# Mutations in a minibinder against a Vibrio DUF4404 family protein

The target is a DUF4404 family protein from Vibrio.

Target sequence: MVSSDNALNFDVKKQLEQIEAFTRDQQQEVQEMIAKSREQFNVSDPEESVDRIESEVNGMLSNIEGLLEQEIRKINEQLQQLLPND

Starting binder: SKKEYLALLKELLAKGYNGPENMAQYFAEAGNLSGDLSFFTDEEKEELDEEWEKIEEMDEDDVDIDAFKKFAKLLIKYAKKNSKKVLKKAFN

The two are predicted to dock like this:
């Protein structure tokens, strides 16, 4: 029978794997945006292309921040269930 | 155990750090740069290393969750601050 510590550890490791997959998917999307922009890159408007892609990258970074904060909170809540003094 | 959850928190932040640095590496490859591109300046890397040392020295008897939150916030703050510079280098 799985102990509660083992079940909790498994659940957290599964969530870490989901974060890693999400981060990898975000990196691939950024690479595709850059490749697409380089194909469409107009020499007369390079700064606009950089600004547009920067906005997309900052949005992805905000998504990563949100996921990190959410998972930190989840792990902290489970850790505090093991530590009686909050 | 508490020791295992602390290790999971440390692993979480390490994987989070890999996101921006892996993006910078992909941008360097796309821009034909030889692997020196980073979302973080040398000063920012030093600050992140100082905060990481506090996290790495933490043990199960004195877990400070706010240090983990601070590290995650600094990580993303600096990556956003430098994203335009990184993109300009990758396009050049």
């Amino acid at each position: 029978m799985v102990s509660s510590d083992n079940a909790l550890n498994f659940d957290v490791k599964k969530q870490l794997e989901q974060i890693e997959a999400f981060t990898r998917d975000q990196q691939q999307e950024v690479q595709e945006m850059i490749a697409k922009s380089r194909e469409q890159f107009n020499v007369s408007d390079p700064e606009e292309s950089v600004d547009r892609i920067e906005s997309e990258v900052n949005g992805m970074l905000s998504n990563i921040e949100g996921l990190l904060e959410q998972e930190i909170r989840k792990i902290n809540e489970q850790l505090q269930q093991l530590l009686p003094n909050d | 155990s508490k020791k295992e959850y602390l290790a999971l928190l440390k692993e979480l932040l390490a994987k989070g750090y890999n996101g921006p640095e892996n993006m910078a590496q992909y941008f360097a490859e796309a821009g034909n740069l030889s692997g020196d591109l980073s979302f973080f300046t040398d000063e920012e890397k030093e600050e992140l290393d100082e905060e990481w040392e506090k996290i790495e020295e933490m043990d199960e008897d004195d877990v400070d969750i706010d240090a983990f939150k601070k590290f995650a916030k600094l990580l993303i703050k600096y990556a956003k601050k430098n994203s335009k510079k990184v993109l300009k280098k990758a396009f050049n």

Every structure here, and every gain, loss or tie in binding, is computed rather than measured.

## L9K and F39L

Carrying L9K and F39L, the binder is predicted to bind far worse than the starting design. Originally, L9 in helix 1 lies against target I72 and I75, and loop residue F39 against target V57. The mutant has no reliable pose. Burying a lysine among isoleucines is a likely cost, though F39L may contribute.

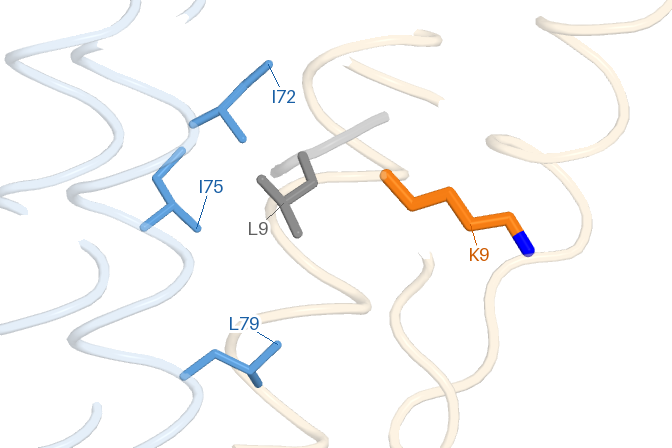
L9K overlaid on the earlier pose near target I72, I75 and L79, with the old side chain gray, the new orange and target residues blue. Throughout, dashed lines are the polar contacts of just the one model drawn; the text goes by what most predictions agree on, which may be fewer bonds.

## L12W

Once L12W is made, the binder is expected to grip more loosely than the current lead, still the starting design. L12 nestles among target I19, L68, E71 and I72. Tryptophan is probably too bulky there, and the mutant cannot be placed with confidence.

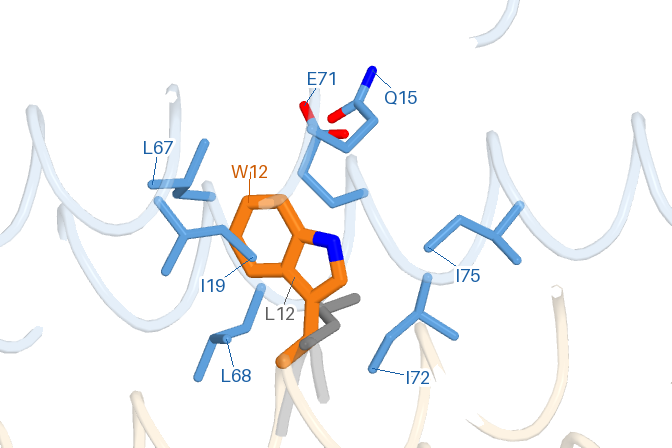
L12W among target I19, L68, E71 and I72.

## L87I

The L87I variant is predicted to bind far better and becomes the current lead. This helix 3 position keeps target I53, E54 and V57 and adds V50, while binder M23 picks up target V30. The β-branched shape seems to fit this largely hydrophobic patch better.

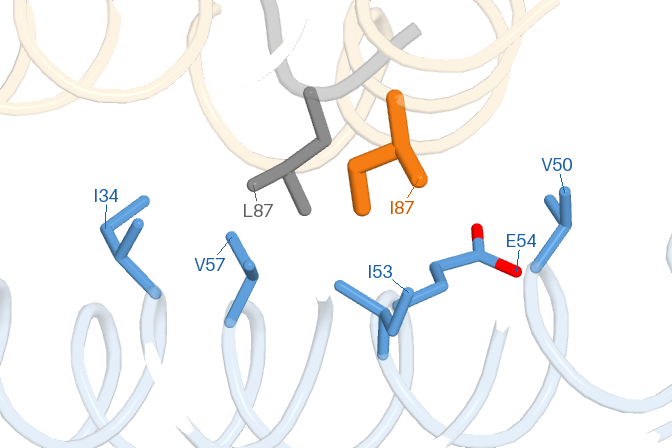
L87I with target V50, I53, E54 and V57.

## A30K

Once A30K is introduced, predicted binding weakens. A30 in helix 1 only grazes target I34 and R38. Lysine meets target Q31 instead, while binder Y26 loses target V30 and binder K84 loses target V50. A long side chain may disturb the surrounding fit.

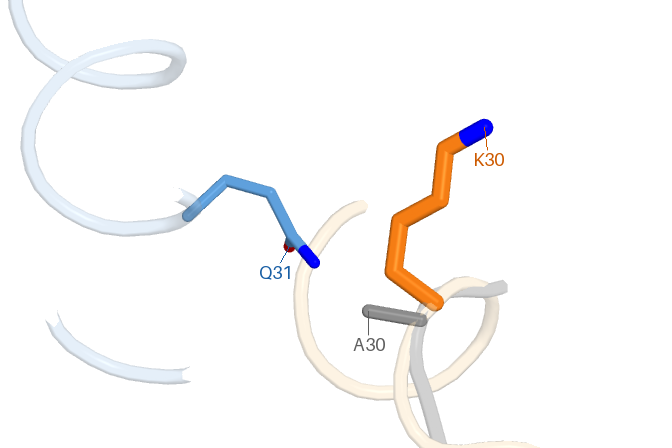
A30K beside target Q31, with the old binder overlaid on the new pose.

## K84Q

Carrying K84Q, the binder has far lower computed affinity than the current lead. K84 in helix 3 rests on target V50 and E54 and forms a salt bridge with D51. Glutamine keeps only E54, and binder S83 loses its hydrogen bond to target N58. The positive charge probably anchors this stretch.

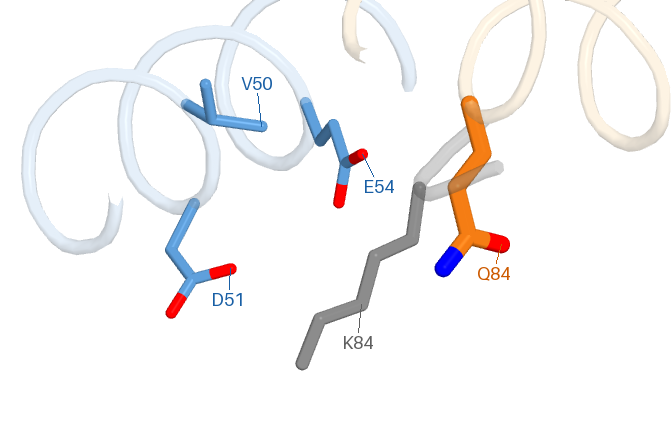
K84Q with target V50, D51 and E54.

## E29Q

Once E29Q is made, the modelled grip is much looser. Neither side chain at this helix 1 position touches the target steadily. Binder K69 does move against target I72 and near the like-charged R73, but the contacts offer no direct explanation.

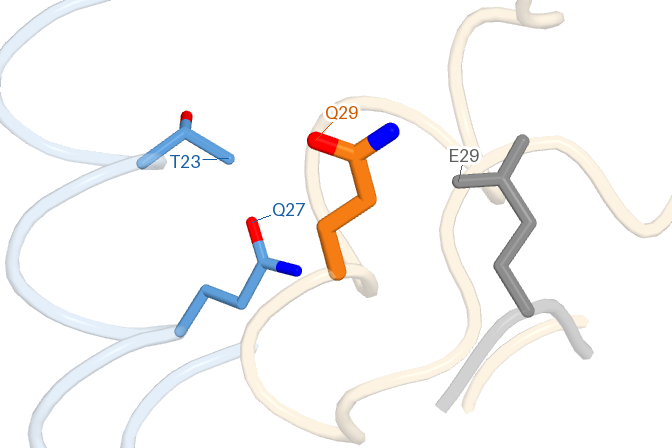
E29Q with target T23 and Q27, the old binder overlaid on the new pose.

## S1V

The S1V variant is expected to bind worse. The N-terminal serine just brushes target L82, whereas valine sits against target L8 and L82. That added hydrophobic contact leaves the decline unexplained.

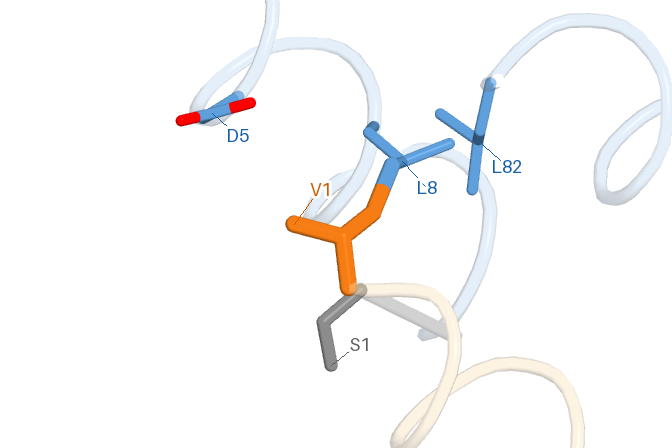
S1V with target D5, L8 and L82.

## I65A and K80A

Once I65A and K80A are introduced, the design becomes a much weaker binder in the prediction. Both trim helix 3: position 65 keeps target N76 but loses I72, and position 80 gives up packing on target L61 and a hydrogen bond to S62. Either loss could matter.

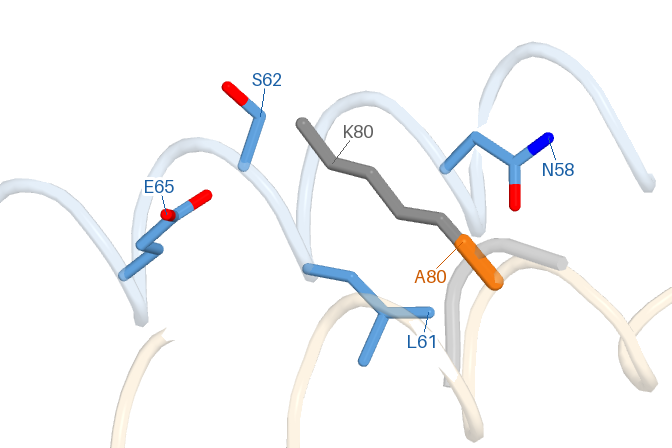
K80A with target N58, L61 and S62.

## K2E

Carrying K2E, the binder is predicted to bind far worse. K2 lies along target L79, L82 and L83, while the mutant has no dependable pose. Glutamate offers less aliphatic surface and may be repelled by the target's acidic C-terminus.

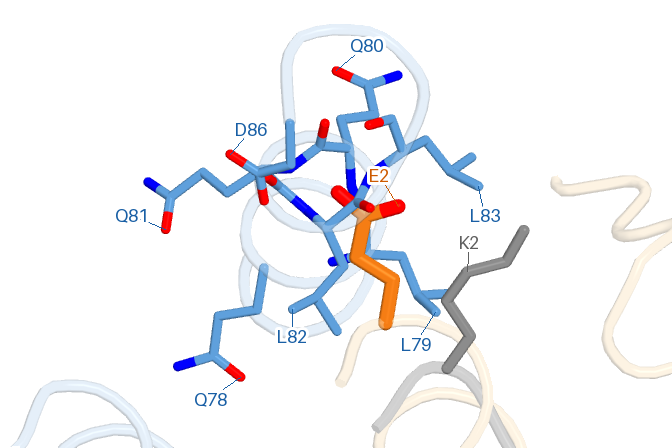
K2E overlaid on the earlier pose near target L79, L82, L83 and D86.

## Y5L and A30W

Once Y5L and A30W are made, the computed grip loosens. In helix 1, leucine drops the tyrosine's contacts with target V12 and I75 while gaining target L8. Tryptophan reaches target Q27 and hydrogen-bonds to Q31, but binder M23, Y26 and F27 lose packing on target V30 or I34. The new contacts apparently fail to repay those losses.

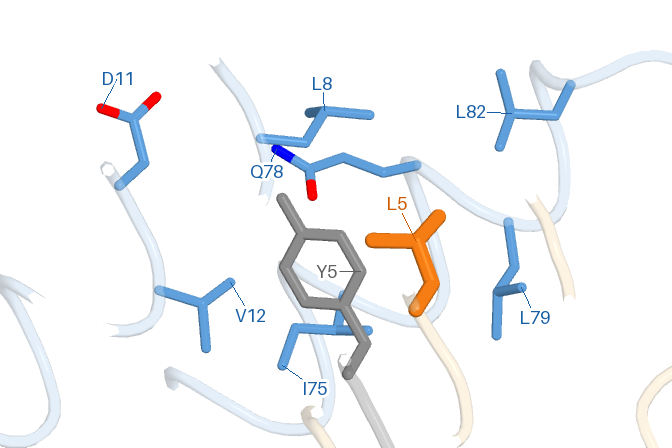
Y5L with target L8, V12, I75 and L79.

## L8Q and L13E

The variant with L8Q and L13E is expected to bind far worse. Binder L8 normally covers target V12, Q15, L16 and I75, and binder L13 touches target I72. No convincing pose emerges, presumably because polar groups spoil the hydrophobic face of helix 1.

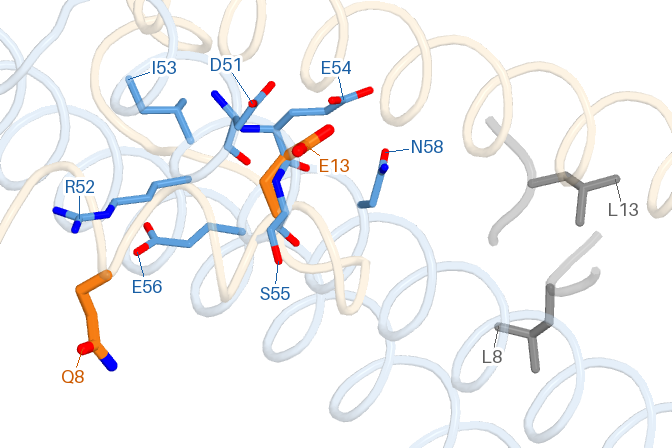
L8Q and L13E overlaid on the earlier pose, with target D51, I53, E54 and N58 drawn.

## E11W and E29Y

Once E11W and E29Y are introduced, predicted binding becomes much weaker. Position 11 trades target L16 for E20, and position 29 still lacks a steady partner. The pose shifts, parting binder M23 and Y26 from target V30. Losing E29 may contribute, given the E29Q result.

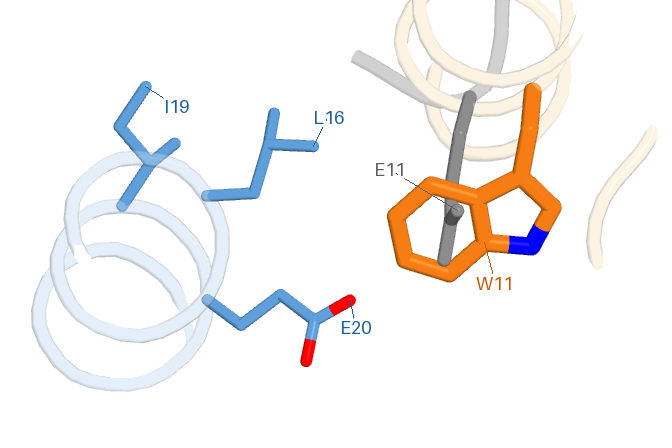
E11W with target L16, I19 and E20.

## G19L

Carrying G19L, the binder is predicted to bind better, and this mutant becomes the current lead. Glycine makes no lasting contact, whereas leucine reaches target T23 and I64. It probably fills unused space and may also stabilize helix 1. Binder L8 meanwhile exchanges target V12 for I19.

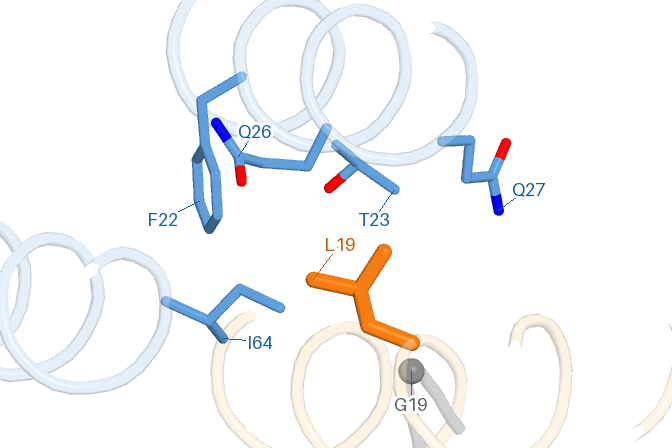
G19L with target T23, Q26, Q27 and I64.

## F39M and F91H

Once F39M and F91H are made, the binder is expected to hold on more loosely. Methionine loses the loop's contact with target V57. F91 in helix 3 lies against target S37, R38, F41 and I53, but histidine retains only S37, with a hydrogen bond. Lost hydrophobic packing at either site could be responsible.

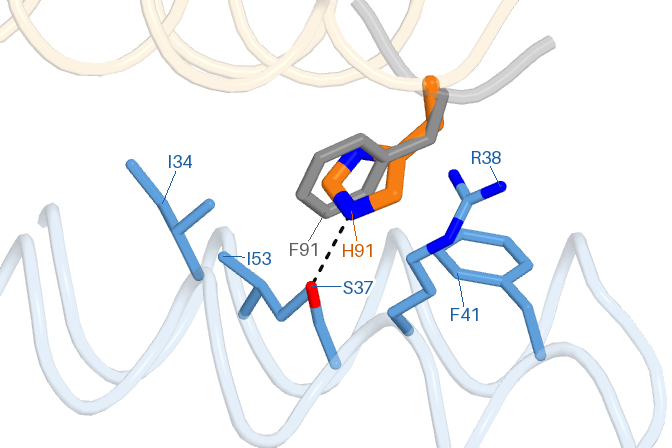
F91H with target S37, R38, F41 and I53.

## P20I and N22Q

The variant with P20I and N22Q is predicted to bind better, so both join the current lead. Isoleucine settles against target L61, which proline hardly reaches, and the longer glutamine turns a glancing contact with target Q27 into a hydrogen bond. Extra reach from helix 1 plausibly helps, though the two contributions cannot be separated.

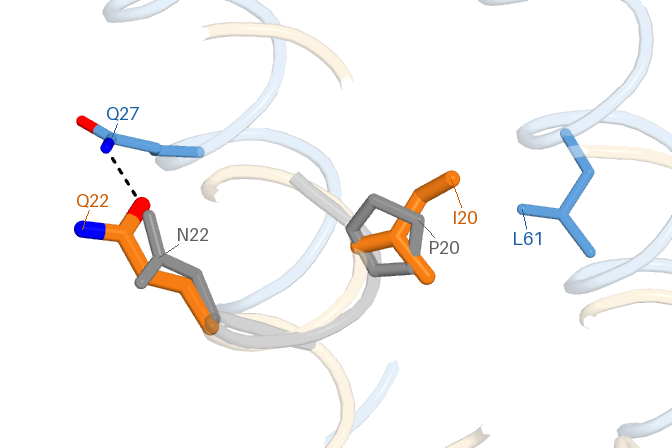
P20I and N22Q with target Q27 and L61.

## A72L

Once A72L is introduced, modelled binding is neither tighter nor weaker, and the current lead keeps alanine. Both residues touch target L68 from helix 3, and leucine adds target E65 and E69. Hydrophobic bulk against glutamates probably earns little.

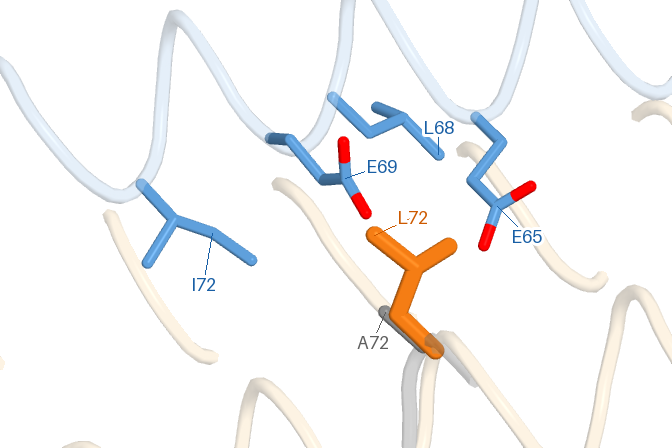
A72L with target E65, L68 and E69.

## I76S and I87L

Carrying I76S and I87L, the binder is expected to bind far worse. Serine hydrogen-bonds to target E65 but abandons the isoleucine's contact with target L61. Position 87 swaps target V50 for V57. That reversal undoes an earlier large gain and likely contributes; the share of I76S is unknown.

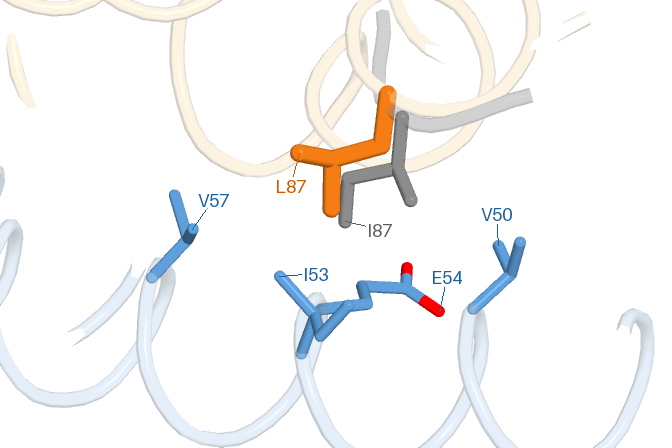
I87L with target V50, I53, E54 and V57.

## F91M

Once F91M is made, the predicted grip is much looser. Methionine finds target I34 and V50 but leaves S37, R38, F41 and I53. Together with the histidine mutant, this suggests a preference for a nonpolar aromatic ring.

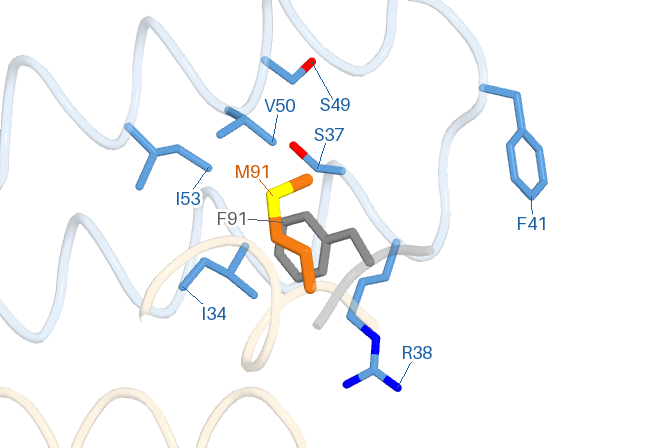
F91M with target I34, S37, F41, V50 and I53.

## E4A and L9I

The variant with E4A and L9I is predicted to bind about as well as the current lead and is not kept. Alanine largely lets go of target V12, and isoleucine holds target I75 but loses I72. New contacts from binder L8 to target V12 and binder I76 to target I64 may compensate.

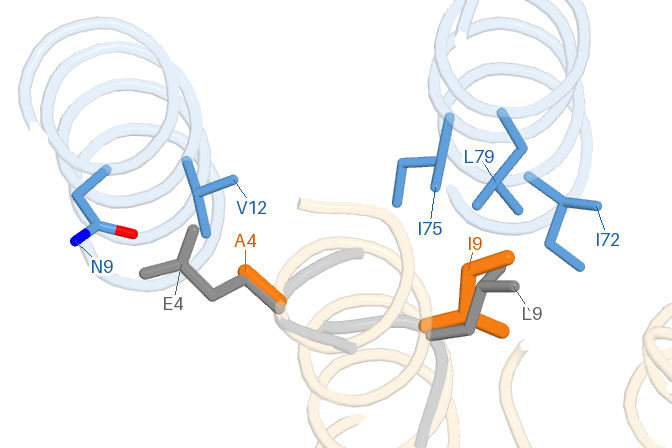
E4A and L9I with target N9, V12, I72 and I75.

## The design with G19L, P20I, N22Q and L87I

The best design overall carries these four mutations and is predicted to bind far better than the start.

Final sequence: SKKEYLALLKELLAKGYNLIEQMAQYFAEAGNLSGDLSFFTDEEKEELDEEWEKIEEMDEDDVDIDAFKKFAKLLIKYAKKNSKKVIKKAFN

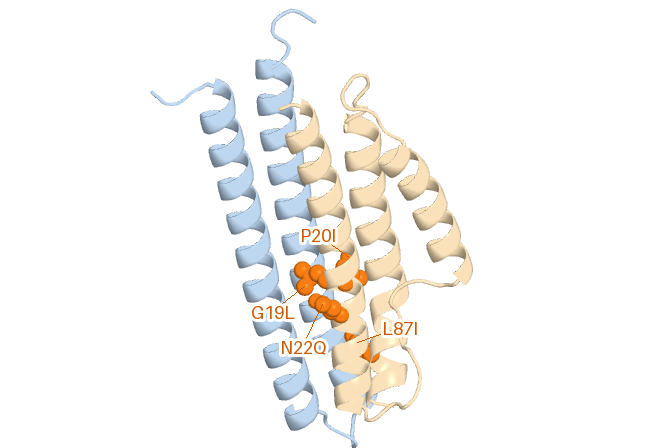
The final complex, with the target pale blue, the binder pale orange and the G19L, P20I, N22Q and L87I side chains as orange spheres.

## What this target wants from a binder

The predictions favor a long hydrophobic face across helices 1 and 3. In helix 1, binder Y5, L8, L9, L12 and L13 cover the target surface around I19, I72, I75 and L79. Further along, they favor leucine at binder position 19 and the pair of I20 and Q22, which reach target L61 and Q27.

In helix 3, the clearest preferences are lysine at 84 beside target D51, isoleucine at 87 against target V50, and phenylalanine at 91 by target F41. Binder I65, I76 and K80, and loop residue F39, also look worth keeping, though that evidence comes from double mutants.

The predictions argue against polar residues on the hydrophobic face, tryptophan at binder position 12, long side chains at 30 and charge reversal at 2. They also favor keeping binder S1 and E29, for unclear reasons. An added contact appears useful mainly when the surrounding packing largely survives.